Edits to a minibinder against a bacterial 3-hydroxyacyl-CoA dehydrogenase C-terminal domain-containing protein

Target sequence: MRAVAFARQLKQEPVMVADGPGLVRARVVCCLINEAVSALMEGVASAEDIDKAMKLGTNYPYGPLEWADFIGLDTVLGILTGLFKEWGEDRYRPCPLLRHMVAARQLGRKTGQGFFSYNKAE

Starting binder, 65 residues: SEKLSPEEVEFLLDFLERMIENAKKNPSLAAVARRIGKAALELLAEDGGVPEEELEEFYDLIFNN

The predicted pose of the binder on its target:
């Protein structure tokens, strides 16, 4: 049985919800975000191209980096830090670029600057 | 944090399918797709209970293109 067919037989639709009713938990989204940030840090592609390649679903018109800017990079870092402390797995180890941006207070939409620029430049 | 919900499994599978289609349309984005697709596959394998043989199909599509 194909895994996709199995999941669709359960008649469940994906929902992007860092803040949703528990349909897709922050752990899943933050792991994808962390890998996207690593790709950016290593120069695999621009932030724009990473997000073009990685739309999060039909109902999620955002890529992982724009979504991180929406959530807040400090929140993403906090979630990954907690997961890394709890499980000790490298997939949860926060990317150094993420830590650097948080330390520089480039937190996303709420500060006007994250992986992308928002509002009027300051 | 061992188990993905059925909703999370469907999210990751849908994400992988879309990512593969985007990489086919835009070959310049294939390296990004392979990188993040691997992370999604690892979540499915480690936490999702998806049979390894089903994931091999996605590994082949991502890494042998």
């Amino acid at each position: 049985m194909r895994a996709v067919a199995f999941a669709r037989q359960l008649k469940q639709e994906p929902v992007m919800v860092a803040d949703g009713p528990g349909l897709v938990r922050a752990r899943v989204v933050c792991c994808l975000i962390n890998e996207a940030v690593s790709a950016l840090m290593e120069g695999v592609a621009s932030a724009e191209d990473i997000d073009k390649a990685m739309k999060l679903g039909t109902n999620y018109p955002y890529g992982p980096l724009e979504w991180a800017d929406f959530i807040g990079l400090d929140t993403v870092l906090g979630i990954l830090t907690g997961l890394f402390k709890e499980w000790g797995e490298d997939r949860y180890r926060p990317c150094p670029l993420l830590r650097h941006m948080v330390a520089a207070r480039q937190l996303g939409r709420k500060t006007g600057q994250g992986f992308f620029s928002y509002n009027k430049a300051e | 944090s061992e188990k993905l919900s059925p909703e999370e499994v469907e999210f990751l599978l849908d994400f992988l399918e879309r990512m593969i289609e985007n990489a086919k349309k835009n070959p310049s984005l294939a390296a990004v797709a392979r990188r993040i697709g691997k992370a999604a596959l690892e979540l499915l394998a480690e936490d999702g209970g998806v049979p390894e043989e089903e994931l091999e199909e996605f590994y082949d599509l991502i890494f042998n293109n």

The site was largely helical. The binder's first helix lay across target Val24, Val28, Leu32 and the loop from Leu56 to Tyr60. Its second helix covered target Ile50, Ala53 and Met54 and formed salt bridges nearby, while its N-terminus reached target Trp87 and Tyr92. All structures and binding outcomes here were predicted from modeled complexes, not measured. Each trial edited the working design, meaning the best binder up to that point.

Trial 1 changed Glu8 to Asp and Arg18 to Gln. Glu8 had formed a salt bridge and a hydrogen bond with target Arg25, and Arg18 had hydrogen-bonded to target Thr58. Swapped into the working design, the pair did not appreciably alter predicted binding and was not kept. The shorter Asp8 touched only target Val28, and Gln18 moved against target Leu56. The contacts did not explain why losing those bonds cost so little.

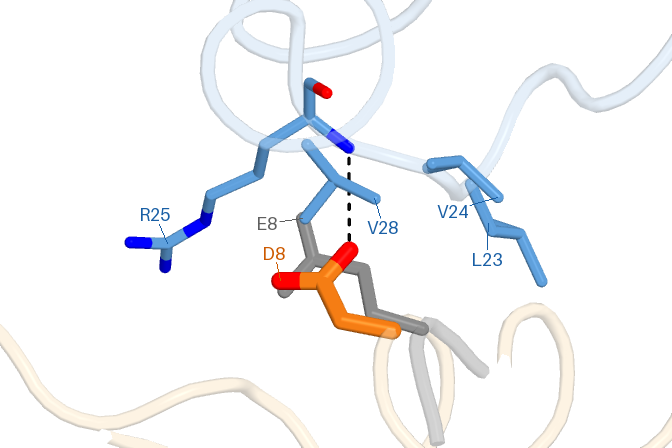
Glu8 to Asp near target Val24, Arg25 and Val28, with the old side chain gray, the new one orange and target residues blue. Dashes in these pictures mark polar contacts in a single prediction; only those that persist from model to model count as bonds in the text.

Trial 2 changed Arg18, which lay against target Gly57 and Thr58, to Lys, and Glu57, which had no steady target contact, to Arg. The prediction was affinity-neutral, so the working design stood. Lys18 retained only target Gly57, and Arg57 stayed off the interface. The hydrogen bond to target Thr58 again seemed dispensable.

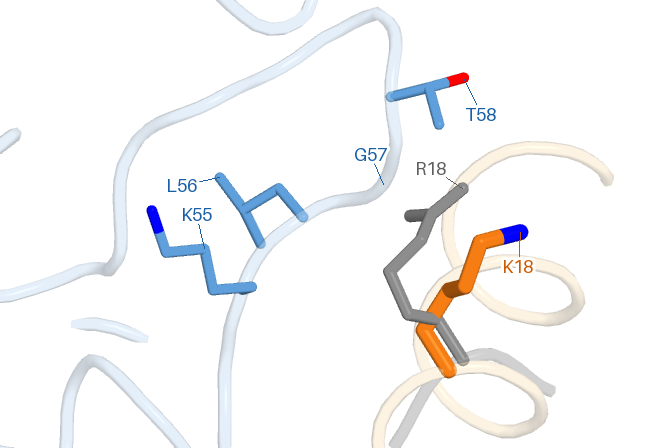
Arg18 to Lys beside target Leu56, Gly57 and Thr58.

Trial 3 changed Met19, which rested on target Met54, to Lys, and Ala31, which grazed target Val44, to Leu. With these edits, recognition of the target was expected to continue about unaltered, and neither was adopted. Leu31 reached target Val44, while Lys19 still lay on target Met54, probably because its hydrocarbon stem could stand in for methionine.

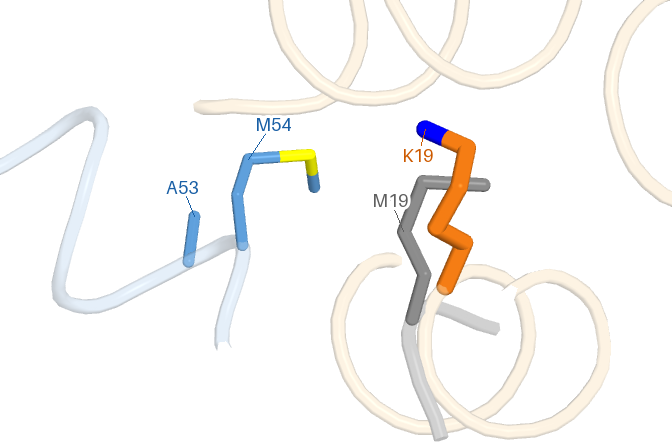
Met19 to Lys beside target Ala53 and Met54.

Trial 4 changed Phe11 to Met and Ala40 to Asn. Phe11 had nestled among target Val24, Val28, Leu32, Leu56 and Tyr60, whereas Ala40 only brushed target Leu32. Placed in the working design, the edits shifted predicted binding unfavorably and were dropped. Met11 held only the target valines, Asn40 remained marginal, and the binder moved on the site. A flexible chain probably filled this hydrophobic patch less well than a ring, though Asn40 may have contributed.

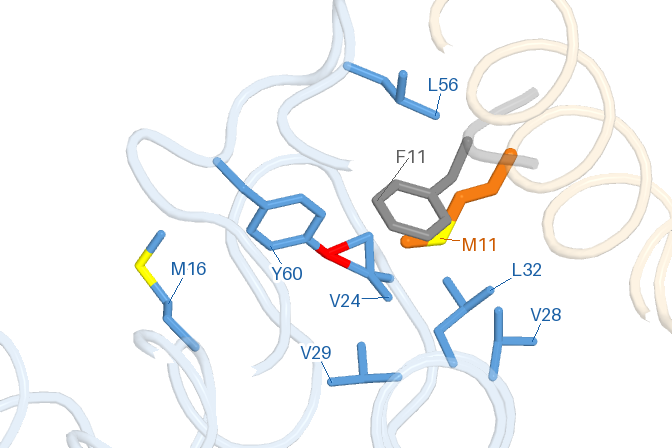
Phe11 to Met among target Val24, Val28, Leu32, Leu56 and Tyr60.

Trial 5 changed Leu12, which sat on target Val28 and Leu32, to Met, and Ile36, which touched target Ala36 and Met54, to Trp. The pair amounted to a downgrade in predicted binding and was set aside. Trp36 added contacts with target Glu35 and Pro64, but Met12 scarcely reached leucine's former partners. The bulky indole may have hindered close seating, or the loss of leucine's branched shape may have mattered more.

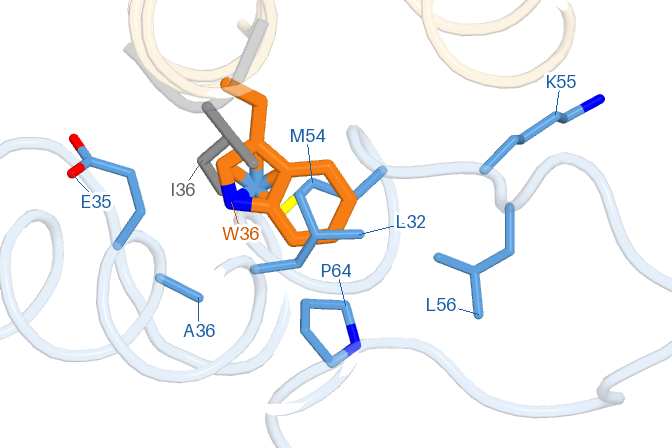
Ile36 to Trp near target Glu35, Ala36, Met54 and Pro64.

Trial 6 changed Ser1, which touched target Trp87 and hydrogen-bonded to target Tyr92, to Glu, and Phe11, on the hydrophobic patch, to Tyr. For this variant, predicted affinity fell relative to the working design, which was retained. Glu1 lost the hydrogen bond and brought a negative charge close to target Glu89. Tyr11 kept only target Val24 and Tyr60. Either charge repulsion or a hydroxyl ill suited to the patch could have been responsible.

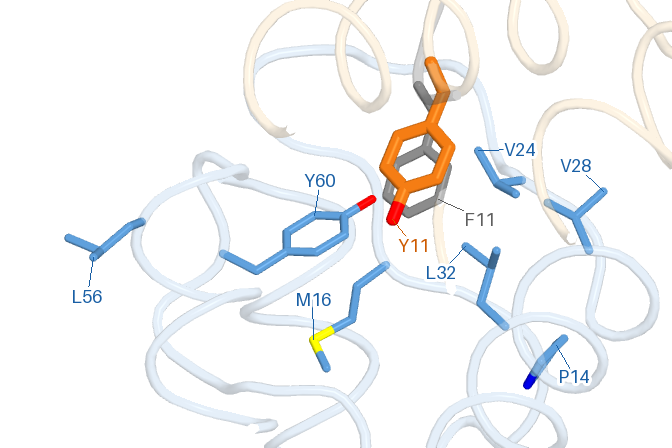
Phe11 to Tyr among target Val24, Val28, Leu32 and Tyr60.

Trial 7 changed Glu2 to Pro and Ile62 to Leu, neither original residue having had a steady target contact. Swapped in, the pair boosted predicted binding, and this variant became the working design. Pro2 settled against target Arg27 and Trp87, with a backbone hydrogen bond to that arginine, while Leu62 stayed away from the target. Proline restricts the backbone and stacks well on aromatic rings, so it plausibly anchored the N-terminus, although its effect was not separated from that of Leu62.

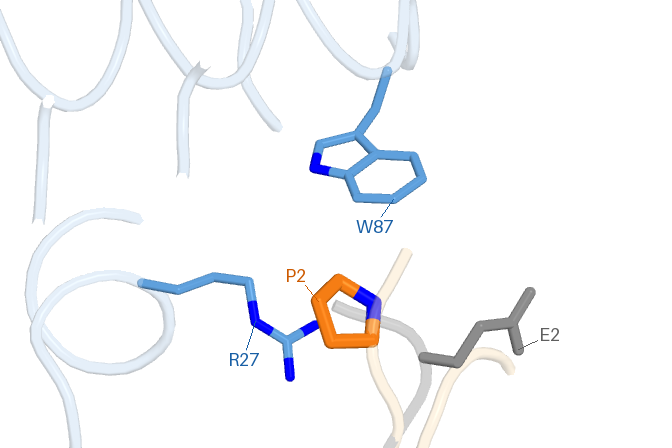
Glu2 to Pro beside target Arg27 and Trp87.

Trial 8 changed Ser1 to Lys and Pro2 to Tyr. Ser1 by then hydrogen-bonded to target Glu89, Arg91 and Tyr92, and Pro2 lay on target Arg27 and Trp87. The edits were predicted to be affinity-reducing and were discarded. Neither new residue held a steady contact, and binder Asp47 lost its salt bridge to target Arg27. The terminus apparently came loose without its compact residues.

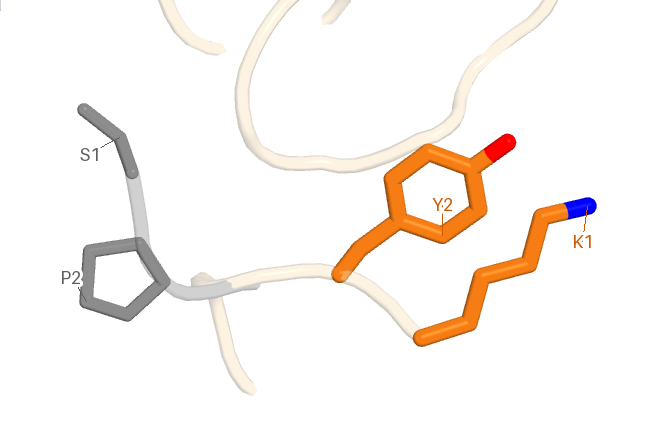
Ser1 to Lys and Pro2 to Tyr, with the old binder laid onto the new pose and no target residue close enough to draw.

Trial 9 changed Glu7, which touched target Leu23, to Pro, and Asn22, which touched target Leu56 and hydrogen-bonded to the backbone of target Ala53, to Ser. With both made, modeled recognition remained about the same, and the working design was unchanged. Pro7 had no steady contact, but Ser22 preserved the hydrogen bond, suggesting that a smaller polar group could serve there.

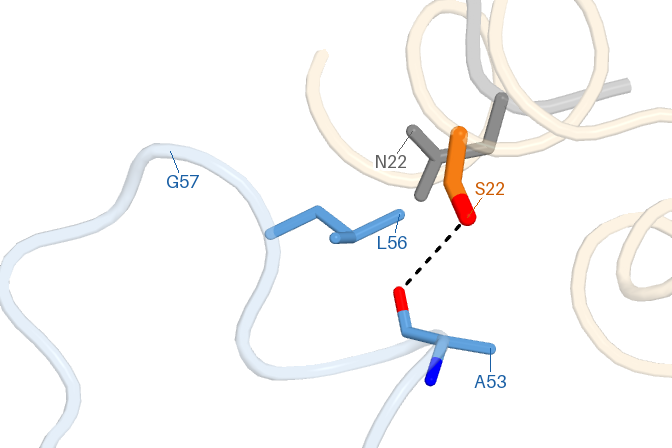
Asn22 to Ser near target Ala53, Leu56 and Gly57.

Trial 10 changed Glu7, beside target Leu23, to Phe, and binder Glu42, at the fringe of target Arg91, to Pro. Placed in the working design, these edits left predicted binding roughly where it was and were not carried forward. Phe7 lay on target Pro21 and Gly22, while binder Phe11 lost touch with that proline, so one contact may simply have replaced another. Pro42 remained peripheral.

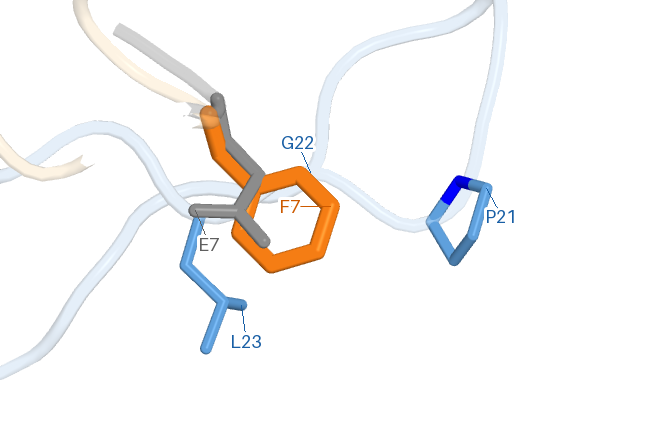
Glu7 to Phe beside target Pro21, Gly22 and Leu23.

Trial 11 changed Leu12, then resting on target Val28, to Gln, and Arg18, against target Gly57 and Thr58, to Asp. This was a large downgrade in predicted binding, and the variant was rejected. The model could not place the binder with confidence, so no new contacts could be read. Gln12 may have put a polar amide on a nonpolar surface, and a short acid may have suited the target loop poorly, since exposed backbone carbonyls favor hydrogen-bond donors.

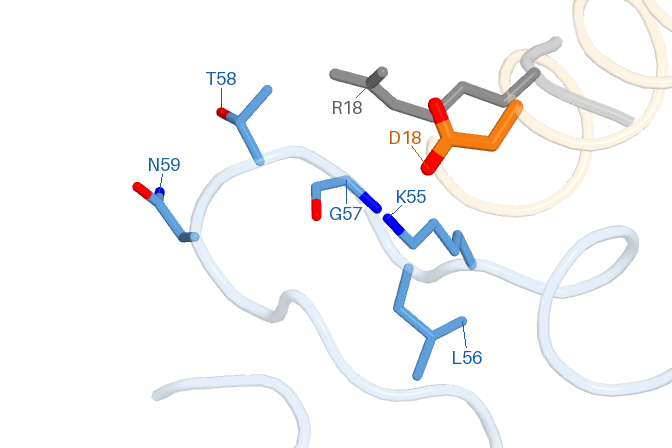
Arg18 to Asp near target Lys55, Gly57 and Thr58.

Trial 12 changed Phe15, which covered target Leu32 and Met54, to Ala, and Leu29, which lay on target Asp49, Lys52 and Ala53, to Glu. Computed affinity stayed about level, and the working design was kept. Ala15 hardly reached target Met54, so the ring seemed unnecessary. Glu29 still touched target Lys52 and Ala53, and attraction to the lysine may have offset repulsion from target Asp49.

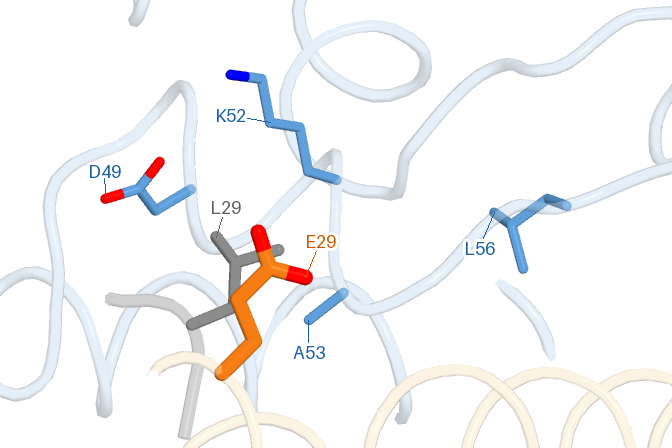
Leu29 to Glu near target Asp49, Lys52 and Ala53.

Trial 13 changed Phe15, on target Leu32 and Met54, to Thr, and Tyr59, which had no steady target contact, to Glu. Swapped in, the pair strengthened predicted binding and gave a new working design. Thr15 and binder Asp14 both hydrogen-bonded to target Tyr60, and binder Leu12 regained contact with target Leu32. Since the alanine variant had been neutral, the hydroxyl seemed a likelier reason than smaller size alone. Glu59 stayed off the interface, but an indirect contribution could not be excluded.

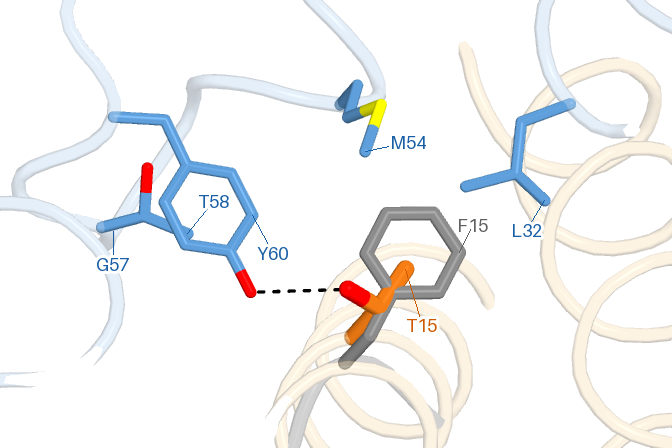
Phe15 to Thr near target Leu32, Met54 and Tyr60.

Trial 14 changed binder Glu42, which skimmed target Arg91, to Lys, and Leu43, which rested on target Cys31, to Phe. The prediction was affinity-reducing, and both edits were left behind. Lys42 stayed marginal, while Phe43 spread onto target Arg27, Val28 and Arg91. The binder shifted, and its Lys3 and Glu8 lost their bonds to target Arg25. The larger ring may have bought local contact at the expense of the overall fit.

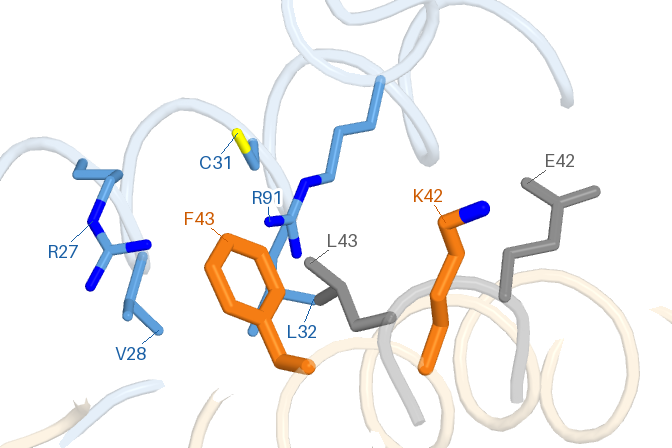
Leu43 to Phe and Glu42 to Lys near target Arg27, Val28, Cys31 and Arg91.

Trial 15 changed Ser1, hydrogen-bonded to target Glu89, Arg91 and Tyr92, to Tyr, and Val32, on target Ile50 and Ala53, to Met. With these edits, recognition was expected to deteriorate, so the working design stood. Tyr1 lay against target Trp87 but kept only the hydrogen bond to target Glu89, and Met32 extended to target Ala39. Binder Pro2 lost its packing on target Arg27, and binder Asp47 its salt bridge to target Arg91. As with the earlier replacements for Ser1, a larger residue probably disturbed this polar cluster, though Met32 may have shared the cost.

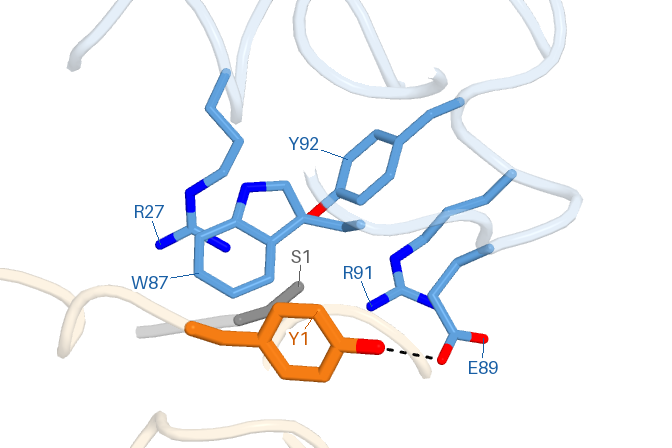
Ser1 to Tyr near target Trp87, Glu89, Arg91 and Tyr92.

Trial 16 changed Arg18, which touched target Thr58 and hydrogen-bonded to the backbone of target Gly57, to Glu, and Ala31, which grazed target Val44, to Pro. Placed in the working design, the pair shifted predicted binding unfavorably and was not retained. Glu18 made only faint contact with the loop, Pro31 stayed marginal, and the binder moved, losing its bonds to target Arg25. Gln and Lys, which can donate hydrogen bonds, had been tolerated at position 18, so an acid may have been the problem. Proline could also have distorted the second helix.

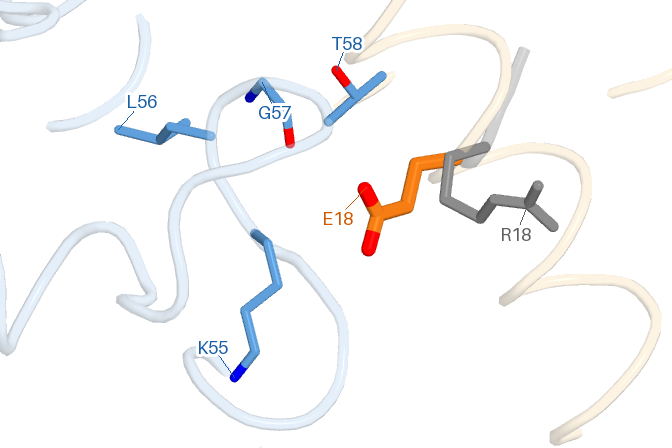
Arg18 to Glu beside target Lys55, Gly57 and Thr58.

The best design overall came from trial 13 and carried Glu2 to Pro, Phe15 to Thr, Tyr59 to Glu and Ile62 to Leu. It was predicted to bind far better than the starting binder, with a confidently modeled interface.

Final sequence: SPKLSPEEVEFLLDTLERMIENAKKNPSLAAVARRIGKAALELLAEDGGVPEEELEEFEDLLFNN

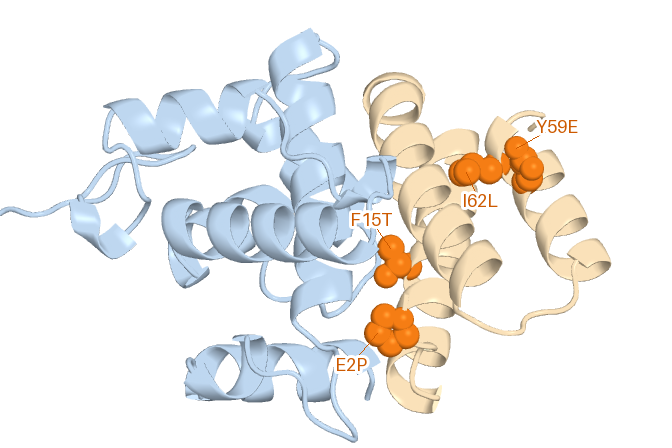
The whole final complex, with the target pale blue, the binder pale orange and side chains that differ from the start as orange spheres.

The predictions favored a hydrophobic center, with binder Phe11 and Leu12 on the patch around target Val28 and Leu32. Beside it they favored a small hydroxyl-bearing residue at binder position 15 to meet target Tyr60, and a long hydrogen-bond donor at 18 for the loop at target Gly57. At the N-terminus they favored Ser1 bonding to target Glu89, Arg91 and Tyr92, followed by Pro2 against target Arg27 and Trp87. On the second helix, the preferred designs kept moderate aliphatic side chains at 32, 36 and 43, along with the untested salt bridges from binder Arg35 to target Glu35 and Glu42 and from binder Asp47 to target Arg27 and Arg91. Binder positions 7, 19, 22 and 29 appeared more forgiving.

The predictions disfavored larger residues at the binder's N-terminus, replacements for Phe11 or Leu12, acids at 18, and added bulk at 32, 36 or 43, even where it made new contacts. Because every trial paired edits, each of these preferences remained an inference.